# A nanobody against the S1 motif domain of Rrp4

The target is the S1 motif domain of exosome complex component Rrp4 from Thermosphaera aggregans.

Target sequence: DDLVIGIVENVGVTAWTLDIRSPYPGVLNASEVIEGFNPLIHNLRNYLDTGDFVIGRIALFDRTRDPVITVKGK

Starting nanobody, numbered sequentially along the chain: QVQLQESGGGLVQAGGSLRLSCAASGRTSSILATGWFRKAPGKEREFVAAIDWSGDSTYYADSVKGRFAFSRDNAKNTVYLQMNSLKPEDTAVYYCVALARPRDDDGRRVRINYWGQGTQVTVSS

Predicted complex (target, then binder):
Amino acid sequence: DDLVIGIVENVGVTAWTLDIRSPYPGVLNASEVIEGFNPLIHNLRNYLDTGDFVIGRIALFDRTRDPVITVKGK
Amino acid sequence: QVQLQESGGGLVQAGGSLRLSCAASGRTSSILATGWFRKAPGKEREFVAAIDWSGDSTYYADSVKGRFAFSRDNAKNTVYLQMNSLKPEDTAVYYCVALARPRDDDGRRVRINYWGQGTQVTVSS
């Protein structure tokens, strides 16, 4: 019910940073997208690159850290 | 594995309307959402609108709310963007995009966004 559109701003080693149209960037962990994620063999850019979009939900946000985004369960 | 083909762009006077179409082919059952982005000269690519495939929830950029309307025809694997009250600042190449479920088990060469080639919309003042 708290759906958000996220636009990829940065591609990290274990997570993407998303512009979710808020003061806080969203964090999308690689394990949300890649089954059996292994940073030694998986390249996040092959899945989502800067400018790509996702639809997800805010899974964790307590104002002390950036919101964690989930794409599972949809 | 998903191919997208846009159509419906063109030249239109300010205040006018256009309807963009985006036809999907290939692994269309894997599509979770589709949307539209636009790229104007000198600007970064900008989100315009999206619709989630299963829930009929629509999302619009603030700059187009109330003027653009998203719809879909599941029987034809086609989404539409009805653009009304067009302004010169809507001039851009409009890209259809699909968000799809990943498929390859090894994970090395799978992208979950698929992009069309774009259709030009020009709004004259």
């Amino acid at each position: 019910d708290d759906l958000v559109i996220g636009i990829v701003e940065n591609v990290g080693v274990t997570a993407w940073t998303l512009d979710i149209r808020s003061p806080y960037p969203g964090v999308l962990n690689a394990s949300e997208v890649i089954e059996g994620f292994n940073p030694l063999i998986h390249n996040l850019r092959n899945y989502l690159d800067t400018g790509d979009f996702v639809i997800g939900r805010i899974a964790l946000f307590d104002r002390t850290r950036d919101p964690v985004i989930t794409v599972k369960g949809k | 594995q998903v191919q997208l083909q846009e159509s419906g762009g063109g030249l239109v006077q300010a205040g006018g309307s256009l309807r963009l179409s985006c036809a999907a082919s290939g692994r269309t059952s894997s599509i979770l959402a589709t949307g539209w982005f636009r790229k104007a000269p000198g600007k970064e690519r900008e989100f315009v609108a999206a619709i989630d495939w299963s829930g009929d929830s629509t999302y619009y950029a603030d700059s187009v709310k109330g003027r653009f309307a998203f719809s879909r025809d599941n029987a034809k694997n086609t989404v539409y963007l009805q653009m009304n009250s067009l302004k010169p600042e809507d001039t851009a190449v409009y890209y259809c995009v699909a968000l799809a479920r990943p498929r390859d088990d090894d994970g090395r060469r799978v992208r979950i966004n698929y992009w069309g080639q774009g259709t030009q919309v020009t709004v004259s003042s």

All structures and changes in binding described here come from computation, and none has been measured.

## The CDR loops and their neighbours on the target

The first trial, with the starting design as the current lead, is A50Y/G107Q. The binder's Ala50, in CDR2, grazes the target's Ile5, and Gly107, in CDR3, lies lightly against the target's His42 and Tyr47. Predicted affinity falls sharply, and the variant has no reliable binding pose. Both substitutions add bulk, so crowding is plausible, but their effects cannot be separated.

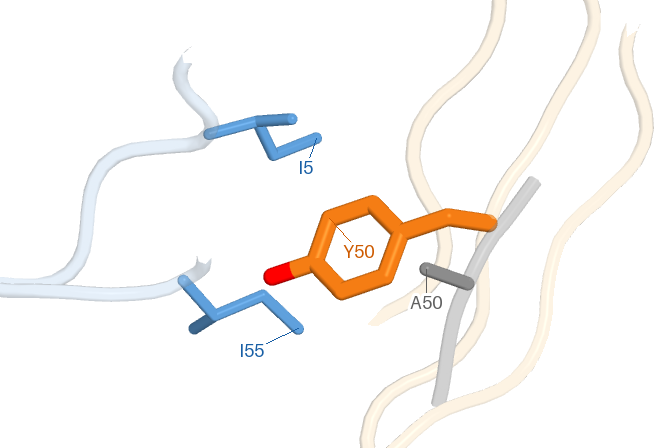
A50Y beside the target's Ile5 and Ile55, with the old side chain in gray, the new one in orange and target residues in blue. These views use one predicted model apiece and draw its polar contacts as dashes; only those that persist from model to model count as bonds in the text.

G35Y replaces a CDR1 glycine that makes only faint contact with the target's Phe53. Again predicted affinity drops steeply, with no convincing placement of the binder. The space between position 35 and the Phe53 ring is probably too small for a second aromatic ring.

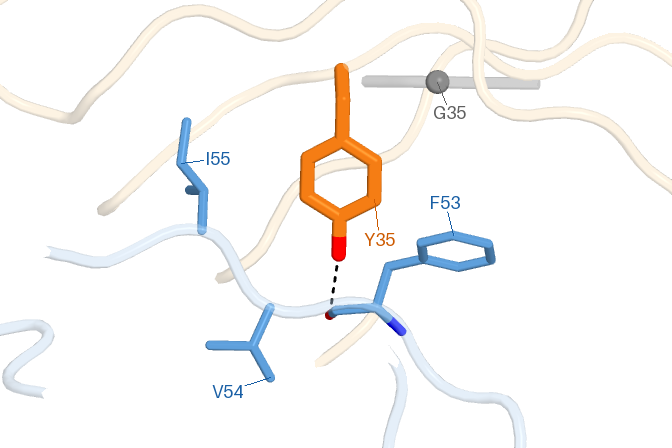
G35Y with the target's Phe53, Val54 and Ile55.

D106R reverses the charge of a CDR3 aspartate that has no lasting contact with the target. Predicted affinity falls, and the pose becomes uncertain. The contacts do not explain this, though another positive charge might disturb a loop already rich in arginine.

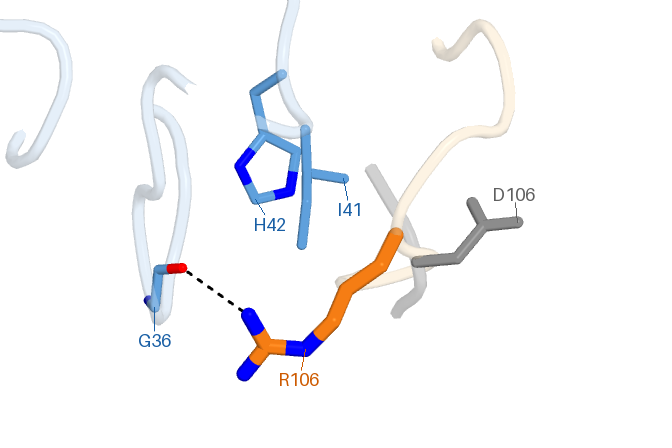
D106R near the target's Gly36, Ile41 and His42.

The next trial is G107L/N113G. Gly107 skims the target's His42 and Tyr47, while Asn113, also in CDR3, rests against the target's Asp52 and Phe53 and hydrogen-bonds to the Phe53 backbone. Predicted affinity holds about level, and the starting design remains the current lead.

Leu107 touches the same residues just as lightly, and Gly113 only brushes the target's Tyr47, Leu48 and Asp52. Elsewhere the binder's Pro102 settles against Val33 and Tyr47 and its Val110 against Asn46, while its Leu99 leaves Val54. The new packing may offset the lost asparagine contacts.

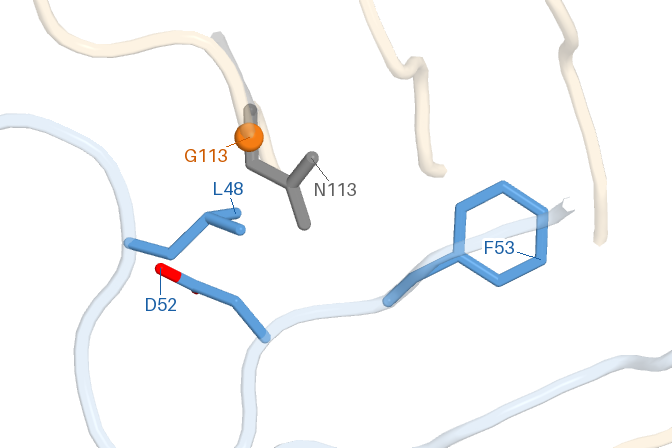
N113G with the target's Leu48, Asp52 and Phe53.

## Around the target's Phe53 and Ile55

G35A adds a methyl group to the CDR1 glycine that just reaches the target's Phe53. Predicted affinity rises, and this variant becomes the current lead. Ala35 now packs against the ring. A methyl group seems to fill a small hydrophobic gap that glycine leaves empty and tyrosine overfills, and alanine may also steady the backbone.

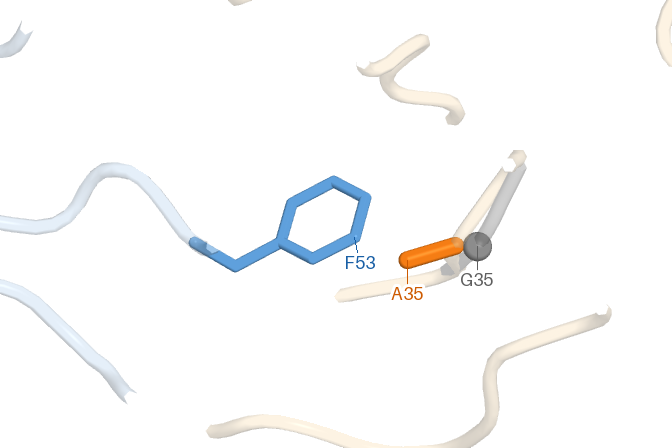
G35A beside the target's Phe53.

A33P alters the nearby CDR1 alanine, which lies against the target's Phe53 and Ile55. The result is a fall in predicted affinity. The binder shifts, and Pro33 keeps no consistent contact with the target. The binder's Ile112 gains the target's Val33, but Tyr59 loses Ile5, Leu99 loses Val54, and Arg111 gives up its backbone hydrogen bond to Asn46. Proline's rigid ring probably distorts a segment that must sit close to the target.

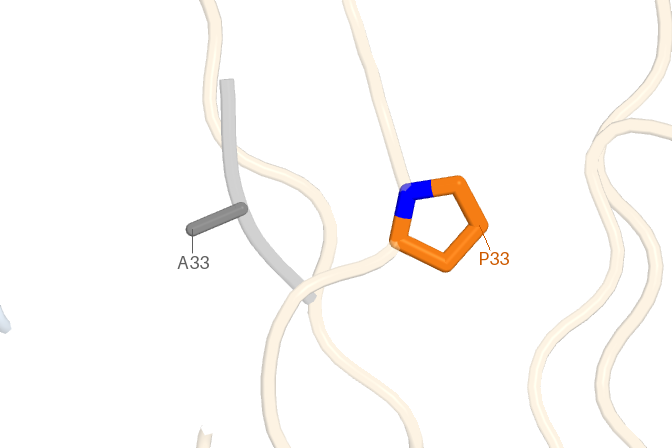
A33P, with the old binder laid onto the new pose and no target residue near enough to be drawn.

V97L lengthens a side chain at the base of CDR3 that leans on the target's Phe53. Predicted affinity falls. In the altered pose, Leu97 meets the target's Ile55 instead, as does Leu99, while the binder's Pro102 and Arg109 reach Tyr47 and Asn46, respectively. However, its Ala33 and Ala35 both lose Phe53, and its Phe37 loses Ile7. The extra carbon appears to push Phe53 out of a snug pocket, a cost the new contacts do not repay.

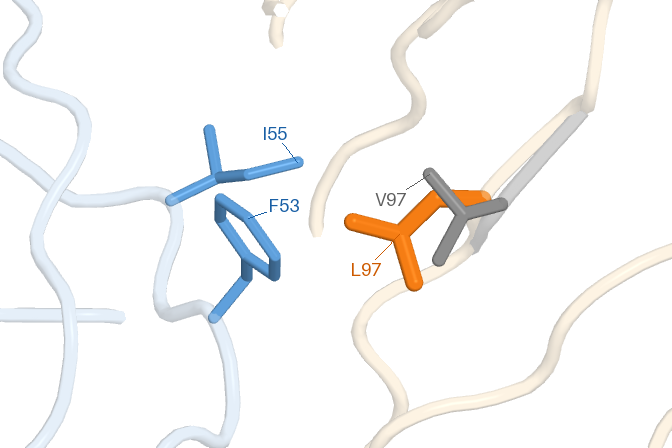
V97L with the target's Phe53 and Ile55, the old binder laid onto the new pose.

A33I/A50S changes two binder alanines: Ala33, seated against the target's Phe53 and Ile55, and Ala50, at the edge of contact with Ile5. There is a large fall in predicted affinity, and no dependable pose emerges. Isoleucine may be too bulky for its place, or the serine hydroxyl may be ill suited to nonpolar surroundings. The trial cannot distinguish these possibilities.

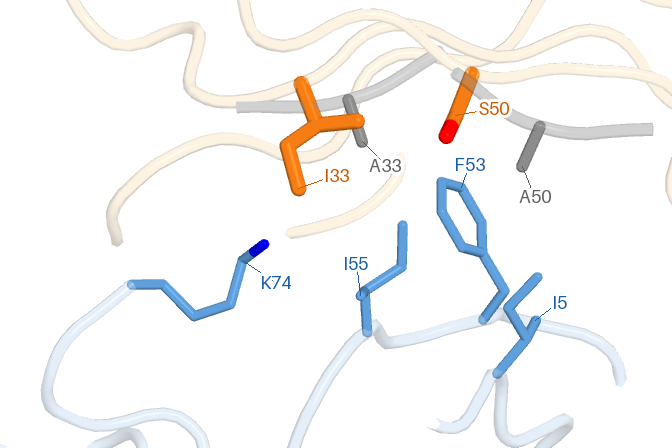
A33I/A50S with the target's Ile5, Phe53, Ile55 and Lys74.

## CDR3, CDR1 and the target strand from Asp52 to Val54

R111G removes the side chain of a CDR3 arginine that forms a salt bridge with the target's Asp52 and a backbone-to-backbone hydrogen bond with Asn46. Predicted affinity falls. The pose moves and Gly111 has no stable partner. The binder's Val110 comes off the target's Tyr47, and Ile112 loses both its backbone bond to Tyr47 and its packing on Leu48.

New contacts form from the binder's Leu99 to Ile55, and from Gly107 and Arg108 to the backbone of Glu35 and Tyr47, respectively. Even so, a flexible glycine with no side chain to anchor it probably leaves this part of the loop poorly held.

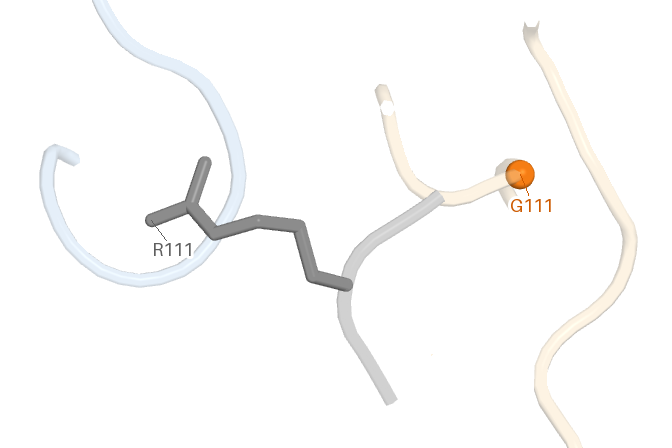
R111G, with the old binder laid onto the new pose and no target residue within drawing range.

L99P replaces the CDR3 leucine that covers the target's Phe53 and Val54. Predicted affinity falls a long way, leaving no well-defined complex. Proline has less reach than leucine and lacks a backbone NH, so it likely sacrifices hydrophobic contact while distorting the start of the loop.

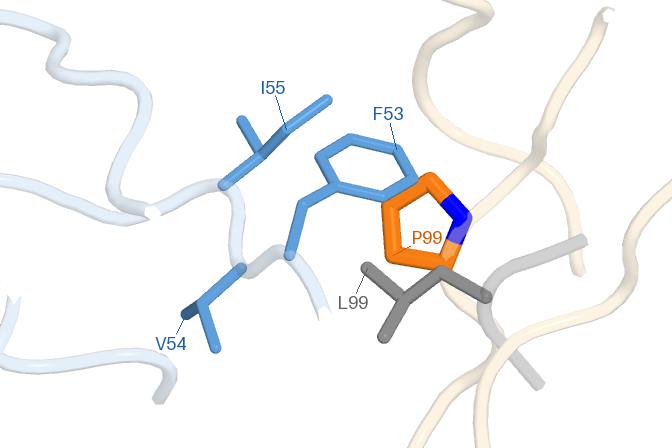
L99P with the target's Phe53, Val54 and Ile55.

In V110I/N113H, the binder's Val110 starts out against the target's Tyr47, and Asn113 lies on Asp52 and Phe53 with its hydrogen bond to the Phe53 backbone. The pair brings a steep fall in predicted affinity, and the binder cannot be placed with confidence. A histidine ring may not reproduce asparagine's hydrogen-bond geometry, although the isoleucine could also contribute.

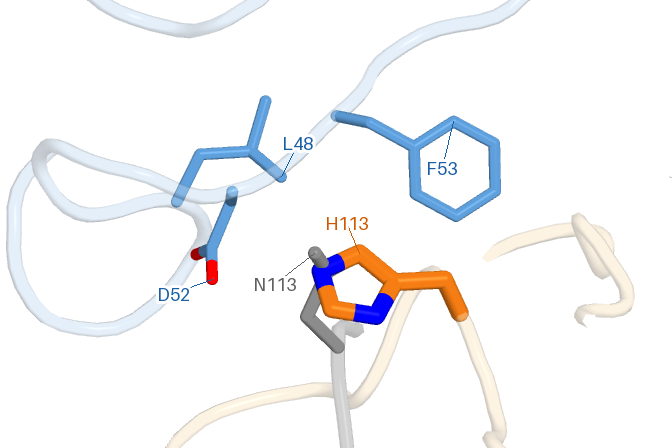
N113H with the target's Leu48, Asp52 and Phe53.

A35P returns to the CDR1 alanine whose methyl group meets the target's Phe53. Predicted affinity falls sharply, and no credible pose is found. Proline is fairly small and nonpolar, but position 35 lies in a β-strand of the nanobody fold, where losing the backbone NH is likely to be disruptive. The site seems to need a small side chain on an ordinary backbone.

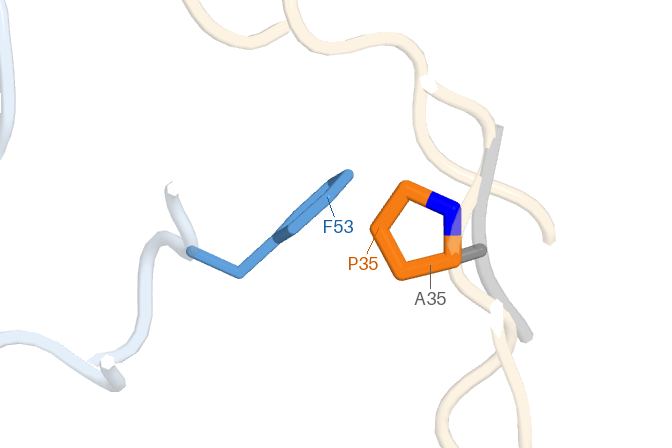
A35P beside the target's Phe53, with the variant laid onto the earlier design's pose.

L99Y puts an aromatic ring in place of the leucine resting on the target's Phe53 and Val54. Here too the fall in predicted affinity is large. Tyr99 keeps both partners, but the binder's Ala33 loses Phe53, Tyr59 loses Ile5, and Arg111 loses its backbone bond to Asn46. The larger side chain may preserve its own contacts while prying other parts of the interface apart.

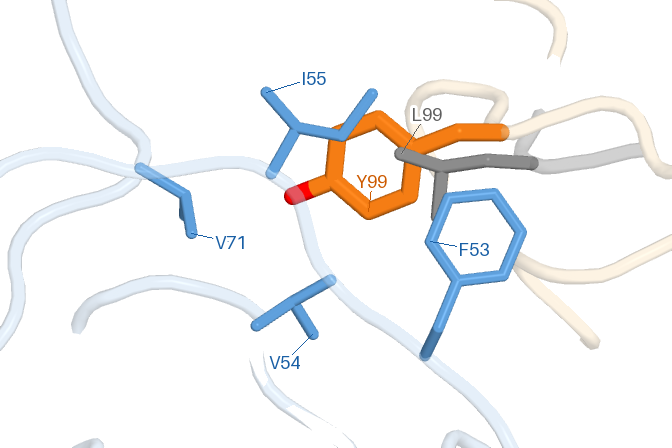
L99Y with the target's Phe53, Val54, Ile55 and Val71.

## CDR2 and the descending side of CDR3

D52N/R111L removes two charges from the binder. Its own Asp52, in CDR2, forms a salt bridge with the target's Lys74. Its Arg111 forms one with the target's Asp52 and bonds backbone to backbone with Asn46. Predicted affinity rises sharply, and both substitutions pass into the current lead.

Asn52 only grazes the target's Leu3 and Ile55. Leu111 finds a different site, packing against the target's Val33 and Val71 and making a backbone hydrogen bond with Val33. The binder's Arg108 and Arg109 gain hydrogen bonds to Glu35, while Ile112 releases Tyr47 and Leu48. Burying leucine between the valines and pairing the loop with the target's backbone could well outweigh the lost salt bridges, which are often worth little when exposed to water. Neither substitution is tested alone, so the gain belongs to the pair.

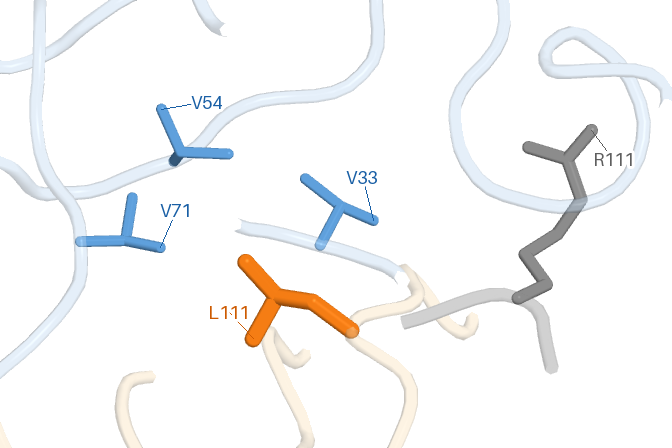
R111L with the target's Val33, Val54 and Val71, the old binder laid onto the new pose.

N113M exchanges the asparagine that lies along the target's Asp52 and Phe53, bonded to the Phe53 backbone, for a longer nonpolar residue. Predicted affinity drops heavily, and the pose is no longer reliable. Methionine's side chain cannot replace the amide's hydrogen bond, and it may also be too long for the space.

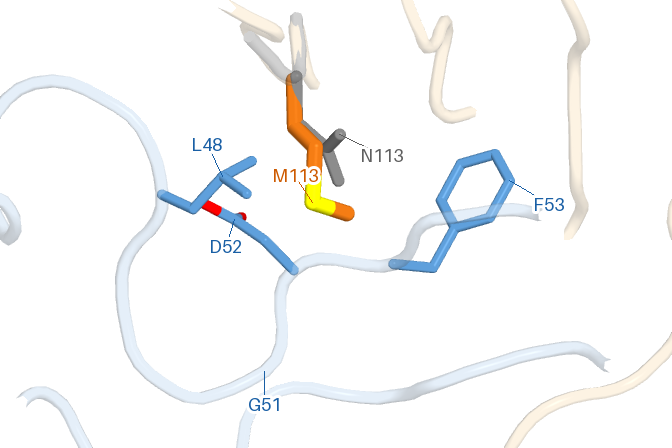
N113M with the target's Leu48, Gly51, Asp52 and Phe53, the variant laid onto the earlier design's pose.

V110F enlarges the binder's Val110, which in the current lead touches the target's Ile34 and Tyr47. Predicted affinity rises, making this variant the current lead. Phe110 packs against Tyr47 without retaining Ile34, and the binder's framework residue Phe47 gains the target's Ile7. Arg108 loses its hydrogen bond to the Glu35 backbone, and Arg109 its packing on that residue. The broad phenyl ring probably offers Tyr47 a better surface than valine does, enough to cover these losses.

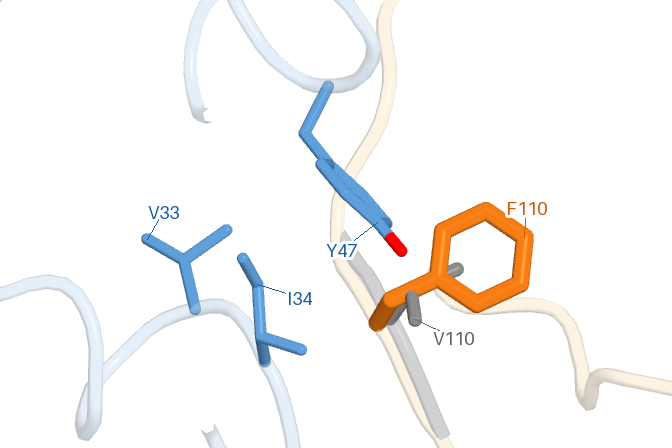
V110F with the target's Val33, Ile34 and Tyr47.

N113S tries a shorter polar residue in place of the asparagine that contacts the target's Asp52 and hydrogen-bonds to the backbone of Phe53. A large fall in predicted affinity follows. Ser113 makes only glancing contact with the target's Tyr47, Leu48, Asp52 and Phe53, and the hydrogen bond is gone. Polarity alone seems insufficient without asparagine's reach and shape. Glycine is tolerated here in the earlier trial, but that variant also carries G107L and has different, possibly compensating, CDR3 contacts.

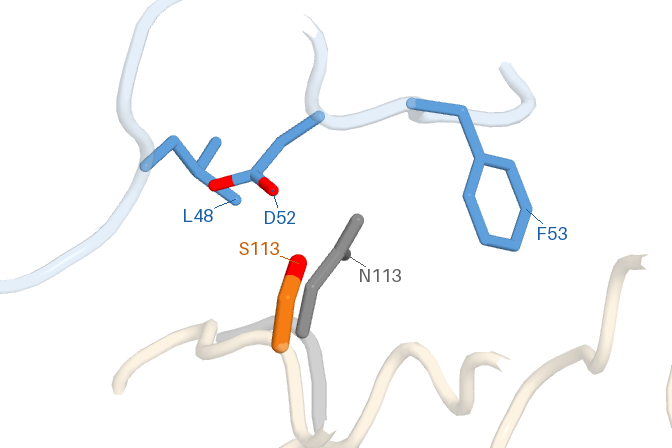
N113S with the target's Leu48, Asp52 and Phe53.

L111K places a positive charge where the binder's Leu111 nestles against the target's Val33 and Val71 and bonds to the Val33 backbone. Predicted affinity falls steeply. The loop returns to much the arrangement it has with arginine: Lys111 bonds to the backbone of the target's Asn46, and Ile112 regains Tyr47 and Leu48. The binder's Arg108 and Arg109 lose contacts with Glu35, and its Phe47 loses Ile7. Since Asn52 is still present, this trial suggests that the leucine itself matters, probably because a charged side chain is poorly suited to the site between the valines.

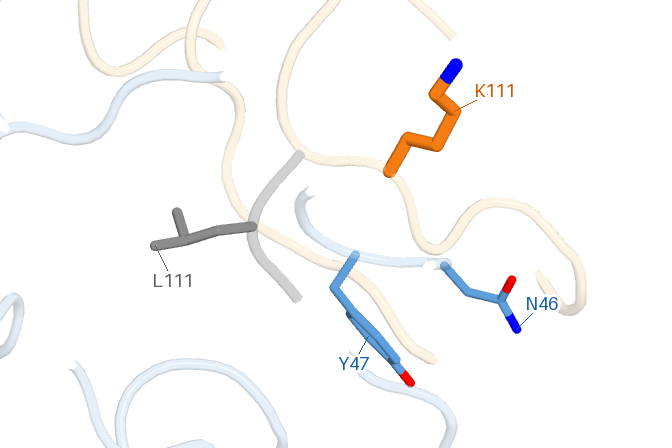
L111K with the target's Asn46 and Tyr47, the old binder laid onto the new pose.

Y59A/L99Y trims the CDR2 tyrosine that lies across the target's Leu3 and Ile5 and enlarges the leucine on Phe53 and Val54. Predicted affinity falls far below that of the current lead, with no trustworthy pose. L99Y is already costly by itself in an earlier design, so the effect of removing the Tyr59 ring cannot be judged separately.

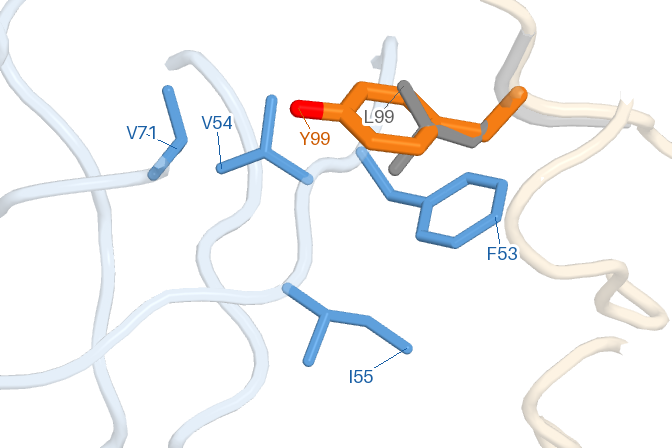
L99Y with the target's Phe53, Val54, Ile55 and Val71, the variant laid onto the earlier design's pose.

## The interface as a whole

The best design carries G35A/D52N/V110F/R111L. Its predicted affinity is far above that of the starting nanobody, and its interface is modelled with confidence.

Final sequence: QVQLQESGGGLVQAGGSLRLSCAASGRTSSILATAWFRKAPGKEREFVAAINWSGDSTYYADSVKGRFAFSRDNAKNTVYLQMNSLKPEDTAVYYCVALARPRDDDGRRFLINYWGQGTQVTVSS

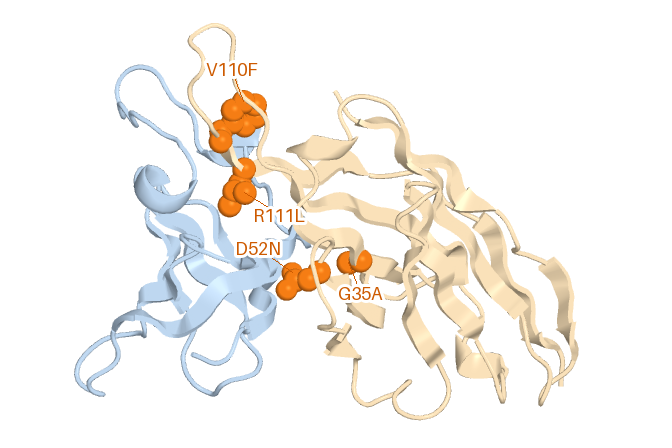
The whole final complex, with the target in pale blue, the binder in pale orange and the side chains that differ from the start as orange spheres.

The predictions favor a close hydrophobic fit around the target's Phe53, supplied by the binder's Ala33, Ala35, Phe37, Val97 and Leu99. Positions 33 and 35 do best with alanine, and positions 97 and 99 with their original aliphatic side chains. Beside this pocket, the binder's aromatic Phe37, Phe47 and Tyr59 cover the target's nonpolar Leu3, Ile5 and Ile7.

Along CDR3, the predictions favor an aromatic ring at 110 against the target's Tyr47, and leucine at 111 against Val33 and Val71, accompanied in this design by Asn52 in CDR2. Asparagine is preferred at 113, where it reaches the Phe53 backbone. Further hydrogen bonds hold the modelled complex together, from the binder's Tyr60 to the target's Arg21, Arg101 to Val71, Arg109 to Glu35, Leu111 to Val33, and Trp115 to Asp52.

The predictions argue against proline at 33, 35 or 99, tyrosine at 35 or 99, leucine at 97, arginine at 106, glycine or lysine at 111, and methionine or serine at 113. Overall, they favor well-fitted nonpolar packing and hydrogen bonds to the target's backbone, even at the price of salt bridges.